The target is a response regulator from Flavobacteriaceae containing a CheY-like receiver domain and an HTH DNA-binding domain.

Target sequence, possibly a single domain: MKTINAICLIDDDPITIFSVKKLIEVTKITQQVISFNNGIEALDYYKNTSTELFPTLILLDLNMPIIDGWEFIDAFSKLEISKKTFIYILTSSINPEDIKKVDEYDKKHPFSIKHLIKPVTKEKLNELAISICN

Starting nanobody, numbered sequentially along the chain: QVQLQESGGGLVEAGGSLRLSCLGSGLFLSLKSIGWFRQAPGKEREFVASISRSGSSTNYADSVKGRFTISRDNAKNTVYLQMSSLKPEDTAVYYCAGLSPEQGPVWGQGTQVTVSS

Computed backbone of the complex, before any changes:
Amino acid sequence: MKTINAICLIDDDPITIFSVKKLIEVTKITQQVISFNNGIEALDYYKNTSTELFPTLILLDLNMPIIDGWEFIDAFSKLEISKKTFIYILTSSINPEDIKKVDEYDKKHPFSIKHLIKPVTKEKLNELAISICN
Amino acid sequence: QVQLQESGGGLVEAGGSLRLSCLGSGLFLSLKSIGWFRQAPGKEREFVASISRSGSSTNYADSVKGRFTISRDNAKNTVYLQMSSLKPEDTAVYYCAGLSPEQGPVWGQGTQVTVSS
């Protein structure tokens, strides 16, 4: 049974962090969840962590203080990334403009960028894990 | 290369005021936004306030809205945090931080604020 090495959860809402962590624990799709309530600390973690230990999955909120999710992705792309990384943007909106921007970012970067419509559920996390691991 | 240095921390009685300064050096204006974070003993670092490069956009944590004001003086390469109506729960090390296009995250060393009851 293949699992994700670690999941990085980035969201400024502590209720979302708590609930999504609990869902991830129940699904057992990973052994480790690392969370940040802002993009600056998340970038600092990736800058100071060896590539072998990089979480391969990032669950990323767009609306955060100081830098938003798009700015996080832009800065993340400037890190020298040798490991396949998957970014799933957590959104409550099916706004066509946001979906189009996700698609453009996915084409423009060497890592995968997709969206995941809130609410996060066990079923969605399991489907995502199957897609990443297989 | 951008460096940030906080100052203005200290001991103050509840209800009092302090102004923190974040002095930037190097390509300070290359930082799109600058913010303040704080870390109380035994707690995770939390966001306090942020300000855009022009100063036109500010954000505050709910716990400090109405009591704290962030501002900046780009001629002096400085961002300020004016703290009023201070409470014991505001006791923390306060850090300023931003994101540089070339070097990534930039943090200051922190300044201690202690609010006595």
């Amino acid at each position: 049974m293949k699992t994700i090495n670690a999941i990085c959860l980035i969201d400024d809402d502590p209720i979302t962090i708590f609930s999504v962590k609990k869902l991830i624990e129940v699904t057992k799709i990973t052994q480790q969840v690392i969370s940040f309530n802002n993009g600056i600390e998340a970038l600092d973690y990736y800058k100071n962590t060896s590539t072998e230990l990089f979480p391969t999955l990032i669950l990323l909120d767009l609306n955060m203080p100081i830098i938003d999710g798009w700015e996080f992705i832009d800065a993340f792309s400037k890190l020298e990334i040798s490991k396949k990384t998957f970014i799933y943007i957590l959104t409550s909106s099916i706004n066509p403009e946001d979906i189009k921007k996700v698609d453009e970012y996915d084409k423009k970067h060497p890592f995968s960028i997709k969206h995941l419509i809130k609410p996060v559920t066990k079923e969605k996390l399991n489907e995502l894990a199957i897609s990443i691991c297989n | 290369q951008v460096q940030l240095q906080e100052s203005g921390g200290g001991l103050v009685e509840a209800g009092g005021s302090l102004r923190l300064s974040c002095l930037g050096s190097g390509l300070f204006l290359s930082l799109k936004s600058i913010g303040w974070f704080r870390q109380a003993p035994g707690k995770e670092r939390e966001f306090v306030a942020s300000i855009s490069r022009s100063g036109s956009s500010t954000n505050y944590a709910d716990s400090v809205k109405g009591r704290f004001t962030i501002s900046r003086d780009n001629a002096k390469n400085t961002v300020y945090l004016q703290m009023s109506s201070l409470k014991p729960e505001d006791t923390a090390v306060y850090y300023c931080a931003g994101l540089s296009p070339e070097q990534g995250p930039v943090w200051g060393q922190g300044t201690q604020v202690t609010v006595s009851s």

All structures and effects on binding described here are computed predictions, not measurements.

The first round changes L to I at position 31 of the binder, in CDR1, where the leucine makes no consistent contact with the target. The predicted effect on binding, judged against the starting design, is an improvement, so this variant becomes the template, the best design so far and the one on which new substitutions are made. I31 has no consistent partner either, so the contacts do not explain the gain.

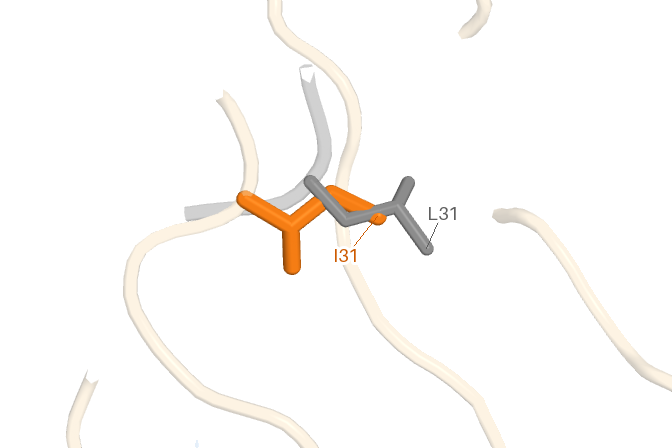
L to I at position 31, with the old side chain gray and the new one orange; target residues, blue in the close-ups, are too distant to appear here. Each close-up shows one of several predicted models, with close polar atoms joined by dashes; only those that persist from model to model count as bonds in the text.

Round two changes P to M at position 105 in CDR3, where the proline rests against L43 and D44 on a target helix. The computed outcome is a large loss of binding, and the template keeps P105. The variant cannot be placed on the target with any confidence. A long, flexible methionine may be a poor replacement for a compact ring that both meets the helix and restrains the loop.

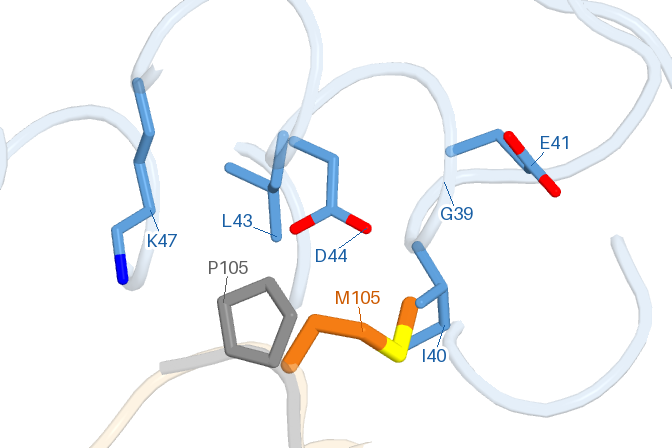
P to M at position 105, overlaid on the template's pose, with target I40, L43, D44 and K47.

Round three changes L to T at position 99, a CDR3 residue nestled against the target's L43, I67 and A75. Taken on its own, the substitution appears to strongly disfavor predicted binding, and it is dropped. No reliable binding mode emerges. Threonine is shorter and carries a hydroxyl, so it probably leaves this nonpolar patch poorly covered.

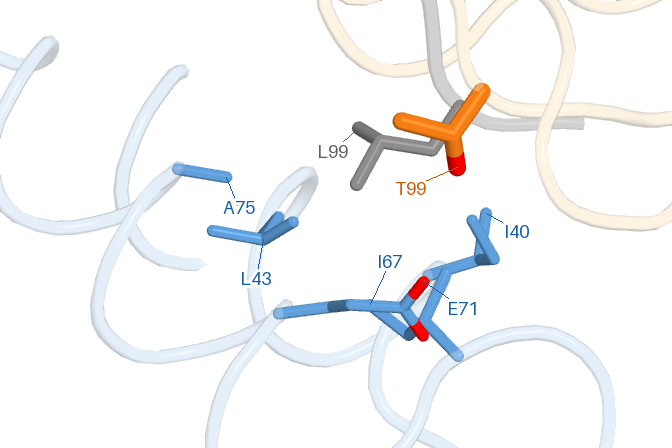
L to T at position 99, overlaid on the template's pose, with target I40, L43, I67, E71 and A75.

Round four changes L to H at position 99, presenting an imidazole to the same target residues, L43, I67 and A75. The modelled effect on binding, relative to the template, is a sharp reduction, and L99 stays. Again the complex is too uncertain to read contacts from. Histidine has enough bulk, but its ring nitrogens need hydrogen-bond partners that these side chains cannot offer, which likely makes it costly to bury.

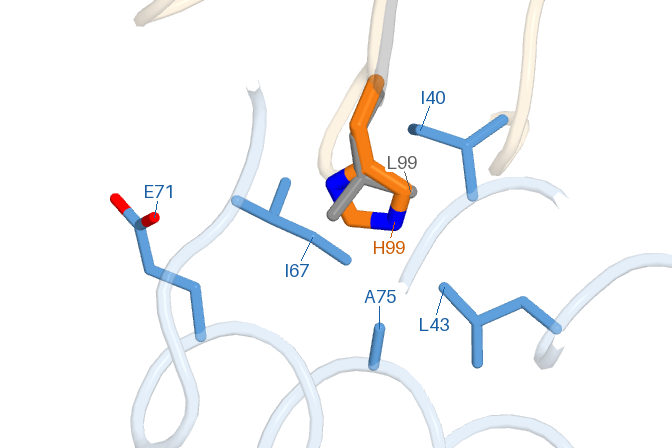
L to H at position 99, among target I40, L43, I67, E71 and A75.

Round five changes P to L at position 105, replacing the ring that lies on target L43 and D44. The outcome is no real change in predicted binding, so the template retains proline. L105 keeps those contacts and reaches target I40. Elsewhere, binder F37 picks up target I40 and E41, and binder R45 forms a salt bridge with target D44. Proline is evidently not indispensable: the packing of a branched hydrophobe, less flexible than methionine, may just compensate for the lost ring.

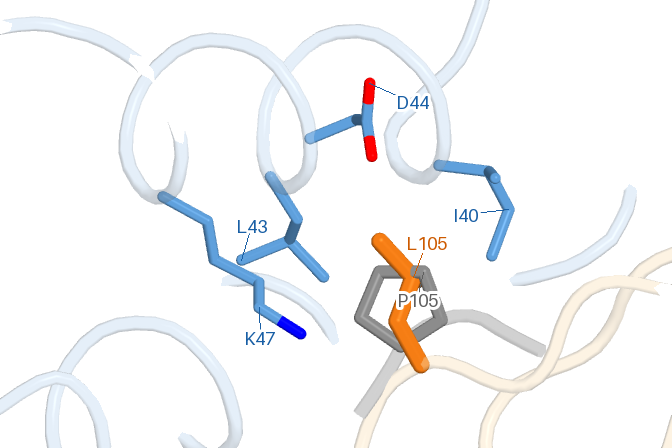
P to L at position 105, beside target I40, L43, D44 and K47.

Round six changes P to Q at position 105, putting an amide where the proline meets target L43 and D44. By itself, this appears to weigh heavily against binding in the prediction, and it is not kept. The nanobody has no well-defined position on the target. Glutamine is close to leucine in size, so its polarity and flexibility are likelier culprits than its bulk.

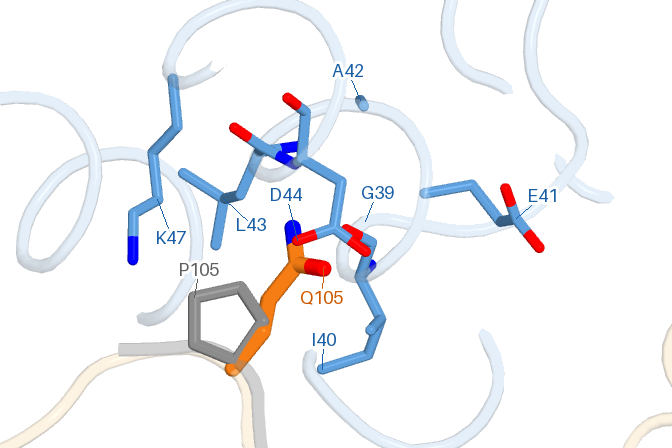
P to Q at position 105, overlaid on the template's pose, with target G39 through D44 and K47.

Round seven changes S to H at position 50 in CDR2, where the serine only grazes I66 in a target loop. The expected effect on binding, compared with the template, is a large reduction, and the substitution is discarded. There is no trustworthy arrangement to inspect, but a ring here could crowd target P65 and I66, on which the binder's framework residue F47 sits.

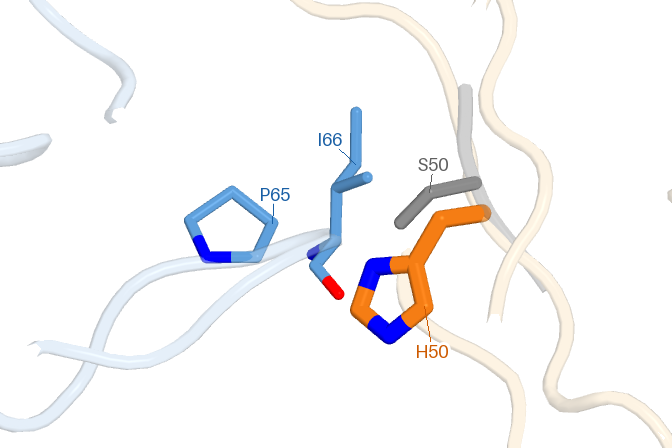
S to H at position 50, with target P65 and I66.

Round eight changes S to G at position 50, removing the side chain that brushes target I66. The outcome is a predicted gain in binding, and G50 joins I31 in the template. The glycine also makes only glancing contact with I66, so no new interaction accounts for this. Together with the histidine result, it suggests that the target loop fits best when given room, perhaps also without a hydroxyl beside its hydrophobic side chains.

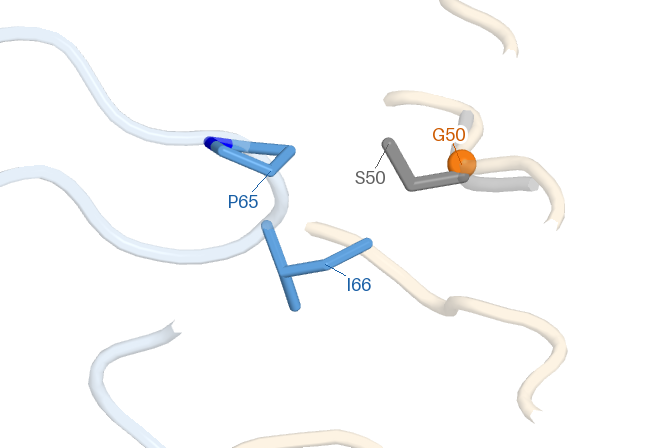
S to G at position 50, with target P65 and I66.

Round nine changes N to S at position 59, a CDR2 residue just within reach of target P65. Taken alone, the substitution appears neutral for computed binding, and the template keeps N59. Serine skims P65 much as asparagine does. A salt bridge between binder K32 and target E71 disappears, which suggests that this particular pairing contributes little.

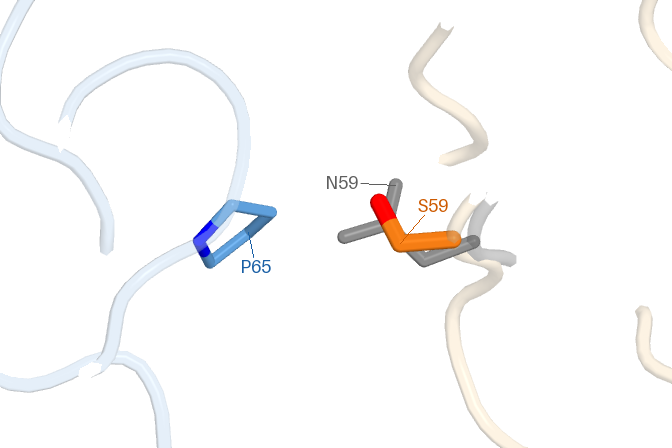
N to S at position 59, near target P65.

Round ten changes G to E at position 104 in CDR3, where the glycine has no persistent partner on the target. Against the template, the predicted effect on binding is a steep reduction, so G104 remains. The glutamate forms a salt bridge with target K47, but neighbouring binder Q103 loses its backbone hydrogen bond to that lysine and lies against target A75 and K78 instead. Binder S33 also gains a hydrogen bond to the backbone of target I66. Glycine probably permits a loop shape that is worth more than these added contacts.

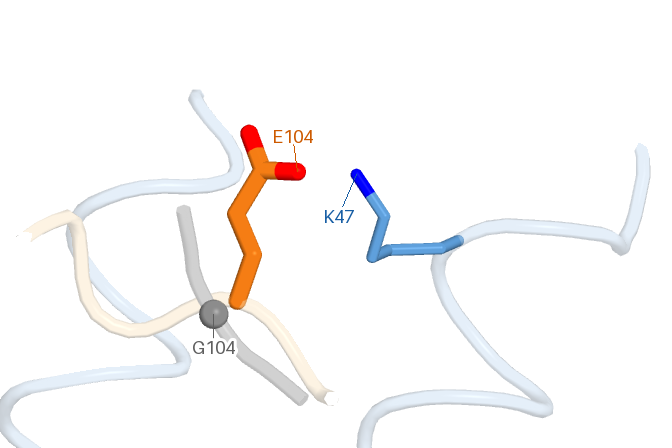
G to E at position 104, with target K47.

Round eleven changes E to V at position 102, another CDR3 residue that does not consistently engage the target. The modelled outcome is essentially unchanged binding, and the template stays as it is. Valine finds no stable partner either. Exchanging a charge for a hydrophobe presumably matters little because this side chain lies outside the interface.

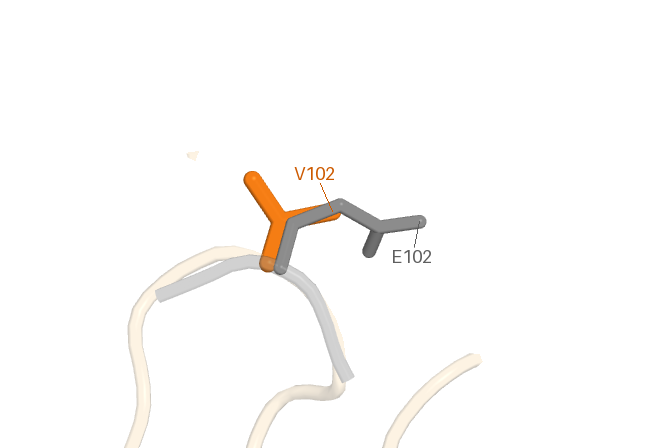
E to V at position 102, with no target residue near enough to draw.

Round twelve changes I to A at position 34 in CDR1, where the isoleucine is in marginal contact with target I66. On its own, this appears to disfavor predicted binding, and I34 is retained. Alanine keeps the marginal contact, while binder S33 gains a hydrogen bond to the backbone of target I66 and binder K32 loses its salt bridge to target E71. This position usually points into a nanobody's core, so trimming it may loosen the support beneath CDR1.

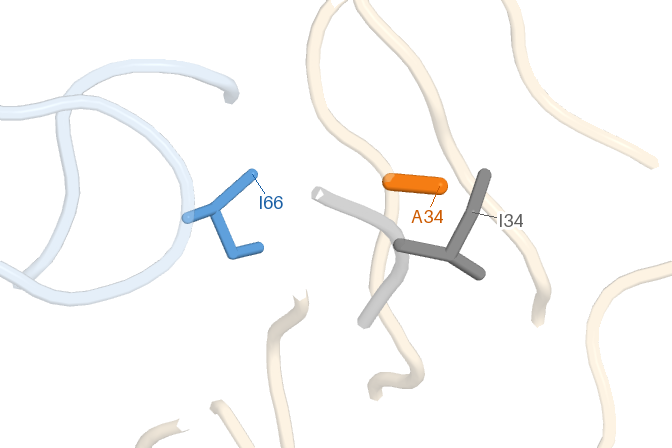
I to A at position 34, near target I66.

Round thirteen changes G to L at position 98, at the base of CDR3, where the glycine lightly touches target I40. The computed effect on binding is a severe reduction from the template, which keeps its glycine. No dependable docking is found. Although I40 is a hydrophobic neighbour, there is probably no space for a leucine without displacing either CDR3 or the target helix.

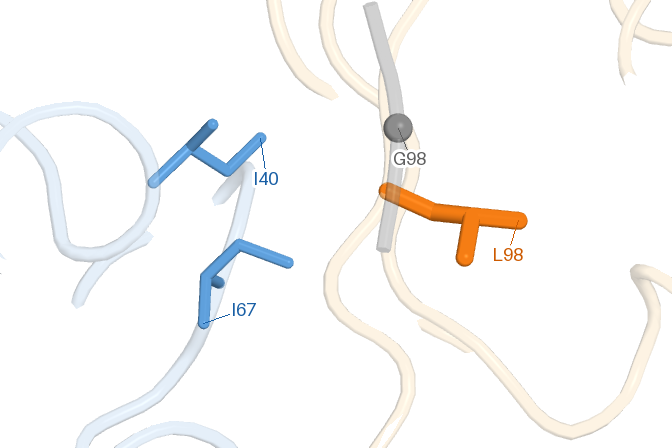
G to L at position 98, with target I40 and I67.

Round fourteen changes L to Y at position 99, where the leucine fills the patch formed by target L43, I67 and A75. The outcome is a loss of predicted binding, and L99 stays. Tyrosine still covers the patch, but binder Q103 loses its backbone hydrogen bond to target K47. The aromatic ring plausibly supplies nonpolar surface that threonine and histidine lack, hence the milder penalty, while its size nudges the loop out of place.

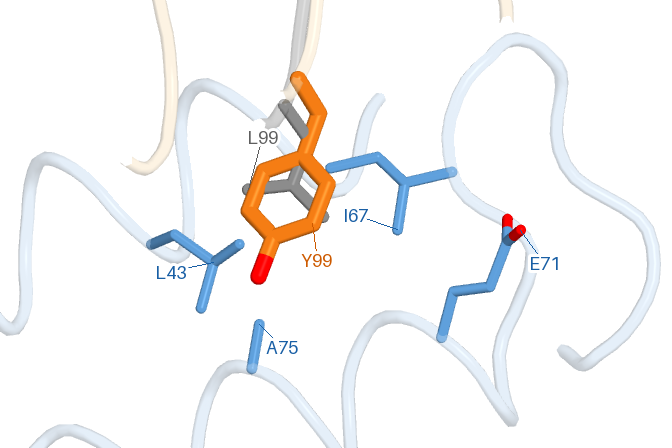
L to Y at position 99, among target L43, I67, E71 and A75.

Round fifteen changes P to A at position 105, where the proline in the current template sits against target I40, L43 and D44. In isolation, the substitution appears highly unfavorable for modelled binding, and it is set aside. Alanine loses L43 and scarcely reaches I40 and D44. Across the variants here, the site seems to need a nonpolar group that is large enough to meet the helix yet limited in flexibility.

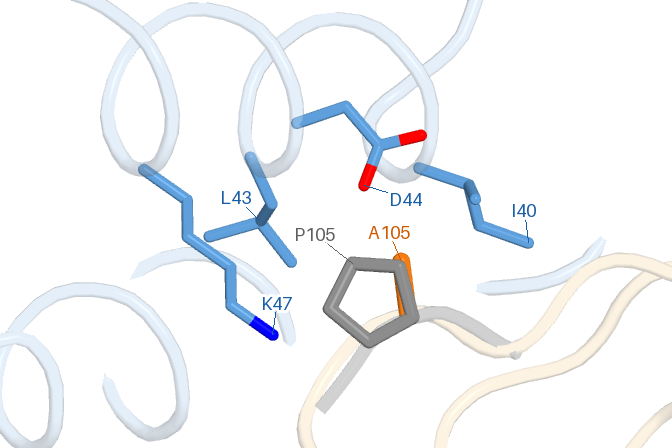
P to A at position 105, beside target I40, L43, D44 and K47.

Round sixteen changes S to R at position 33 in CDR1, where the serine lies against target I66. The predicted effect on binding, judged against the template, is an improvement, and R33 is carried forward. Arginine preserves the packing on I66, hydrogen-bonds to its backbone and forms a salt bridge with target E71. That backbone bond also appears with serine in some poorer variants, so the likelier advantage is a long, positive side chain that reaches the acid while staying against the loop.

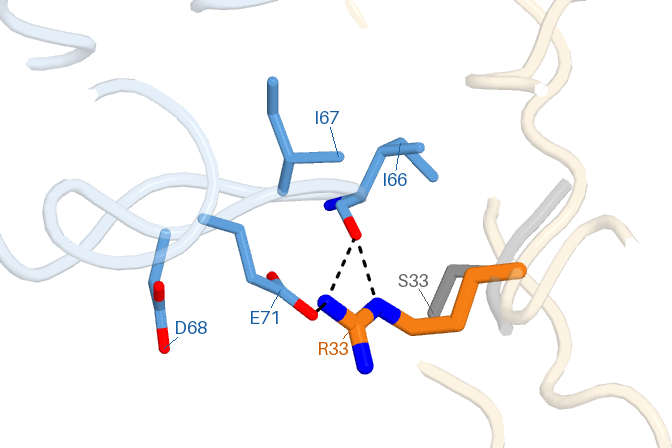
S to R at position 33, with target I66, I67, D68 and E71.

The best design overall combines I31, G50 and R33, and its predicted binding is far better than that of the starting nanobody, with a confidently modelled interface.

Final sequence: QVQLQESGGGLVEAGGSLRLSCLGSGLFLSIKRIGWFRQAPGKEREFVAGISRSGSSTNYADSVKGRFTISRDNAKNTVYLQMSSLKPEDTAVYYCAGLSPEQGPVWGQGTQVTVSS

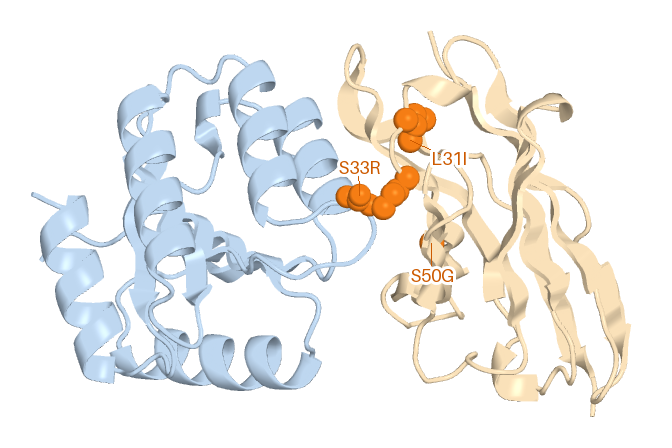
The final complex, with the target pale blue, the binder pale orange and the side chains that differ from the start as orange spheres.

The predictions favor a binder that covers this target's hydrophobic surface with both CDR3 and framework. Leucine is the best of the residues tried at binder position 99, facing target L43, I67 and A75. Position 105 does best with proline, or about equally with leucine, against target I40, L43 and D44. In the framework, F37 meets target N38 and I66, F47 meets P65 and I66, and W107 meets I40 and E41, although no substitution tests their importance.

Polar contacts surround that core. Arginine is favored over serine at binder position 33, facing target I66 and E71. Binder R45 pairs with target E41 and makes a backbone hydrogen bond with N37, while further backbone hydrogen bonds link binder P101 and Q103 to target K78 and K47, respectively.

The predictions also favor glycine at binder positions 50, 98 and 104, probably for clearance or loop shape, and isoleucine at 31 and 34, while 59 and 102 tolerate the substitutions tried. They argue against polar or oversized residues at 99, very small or long unbranched ones at 105, bulk in place of those glycines, and a new salt bridge that comes at the expense of the fit of CDR3.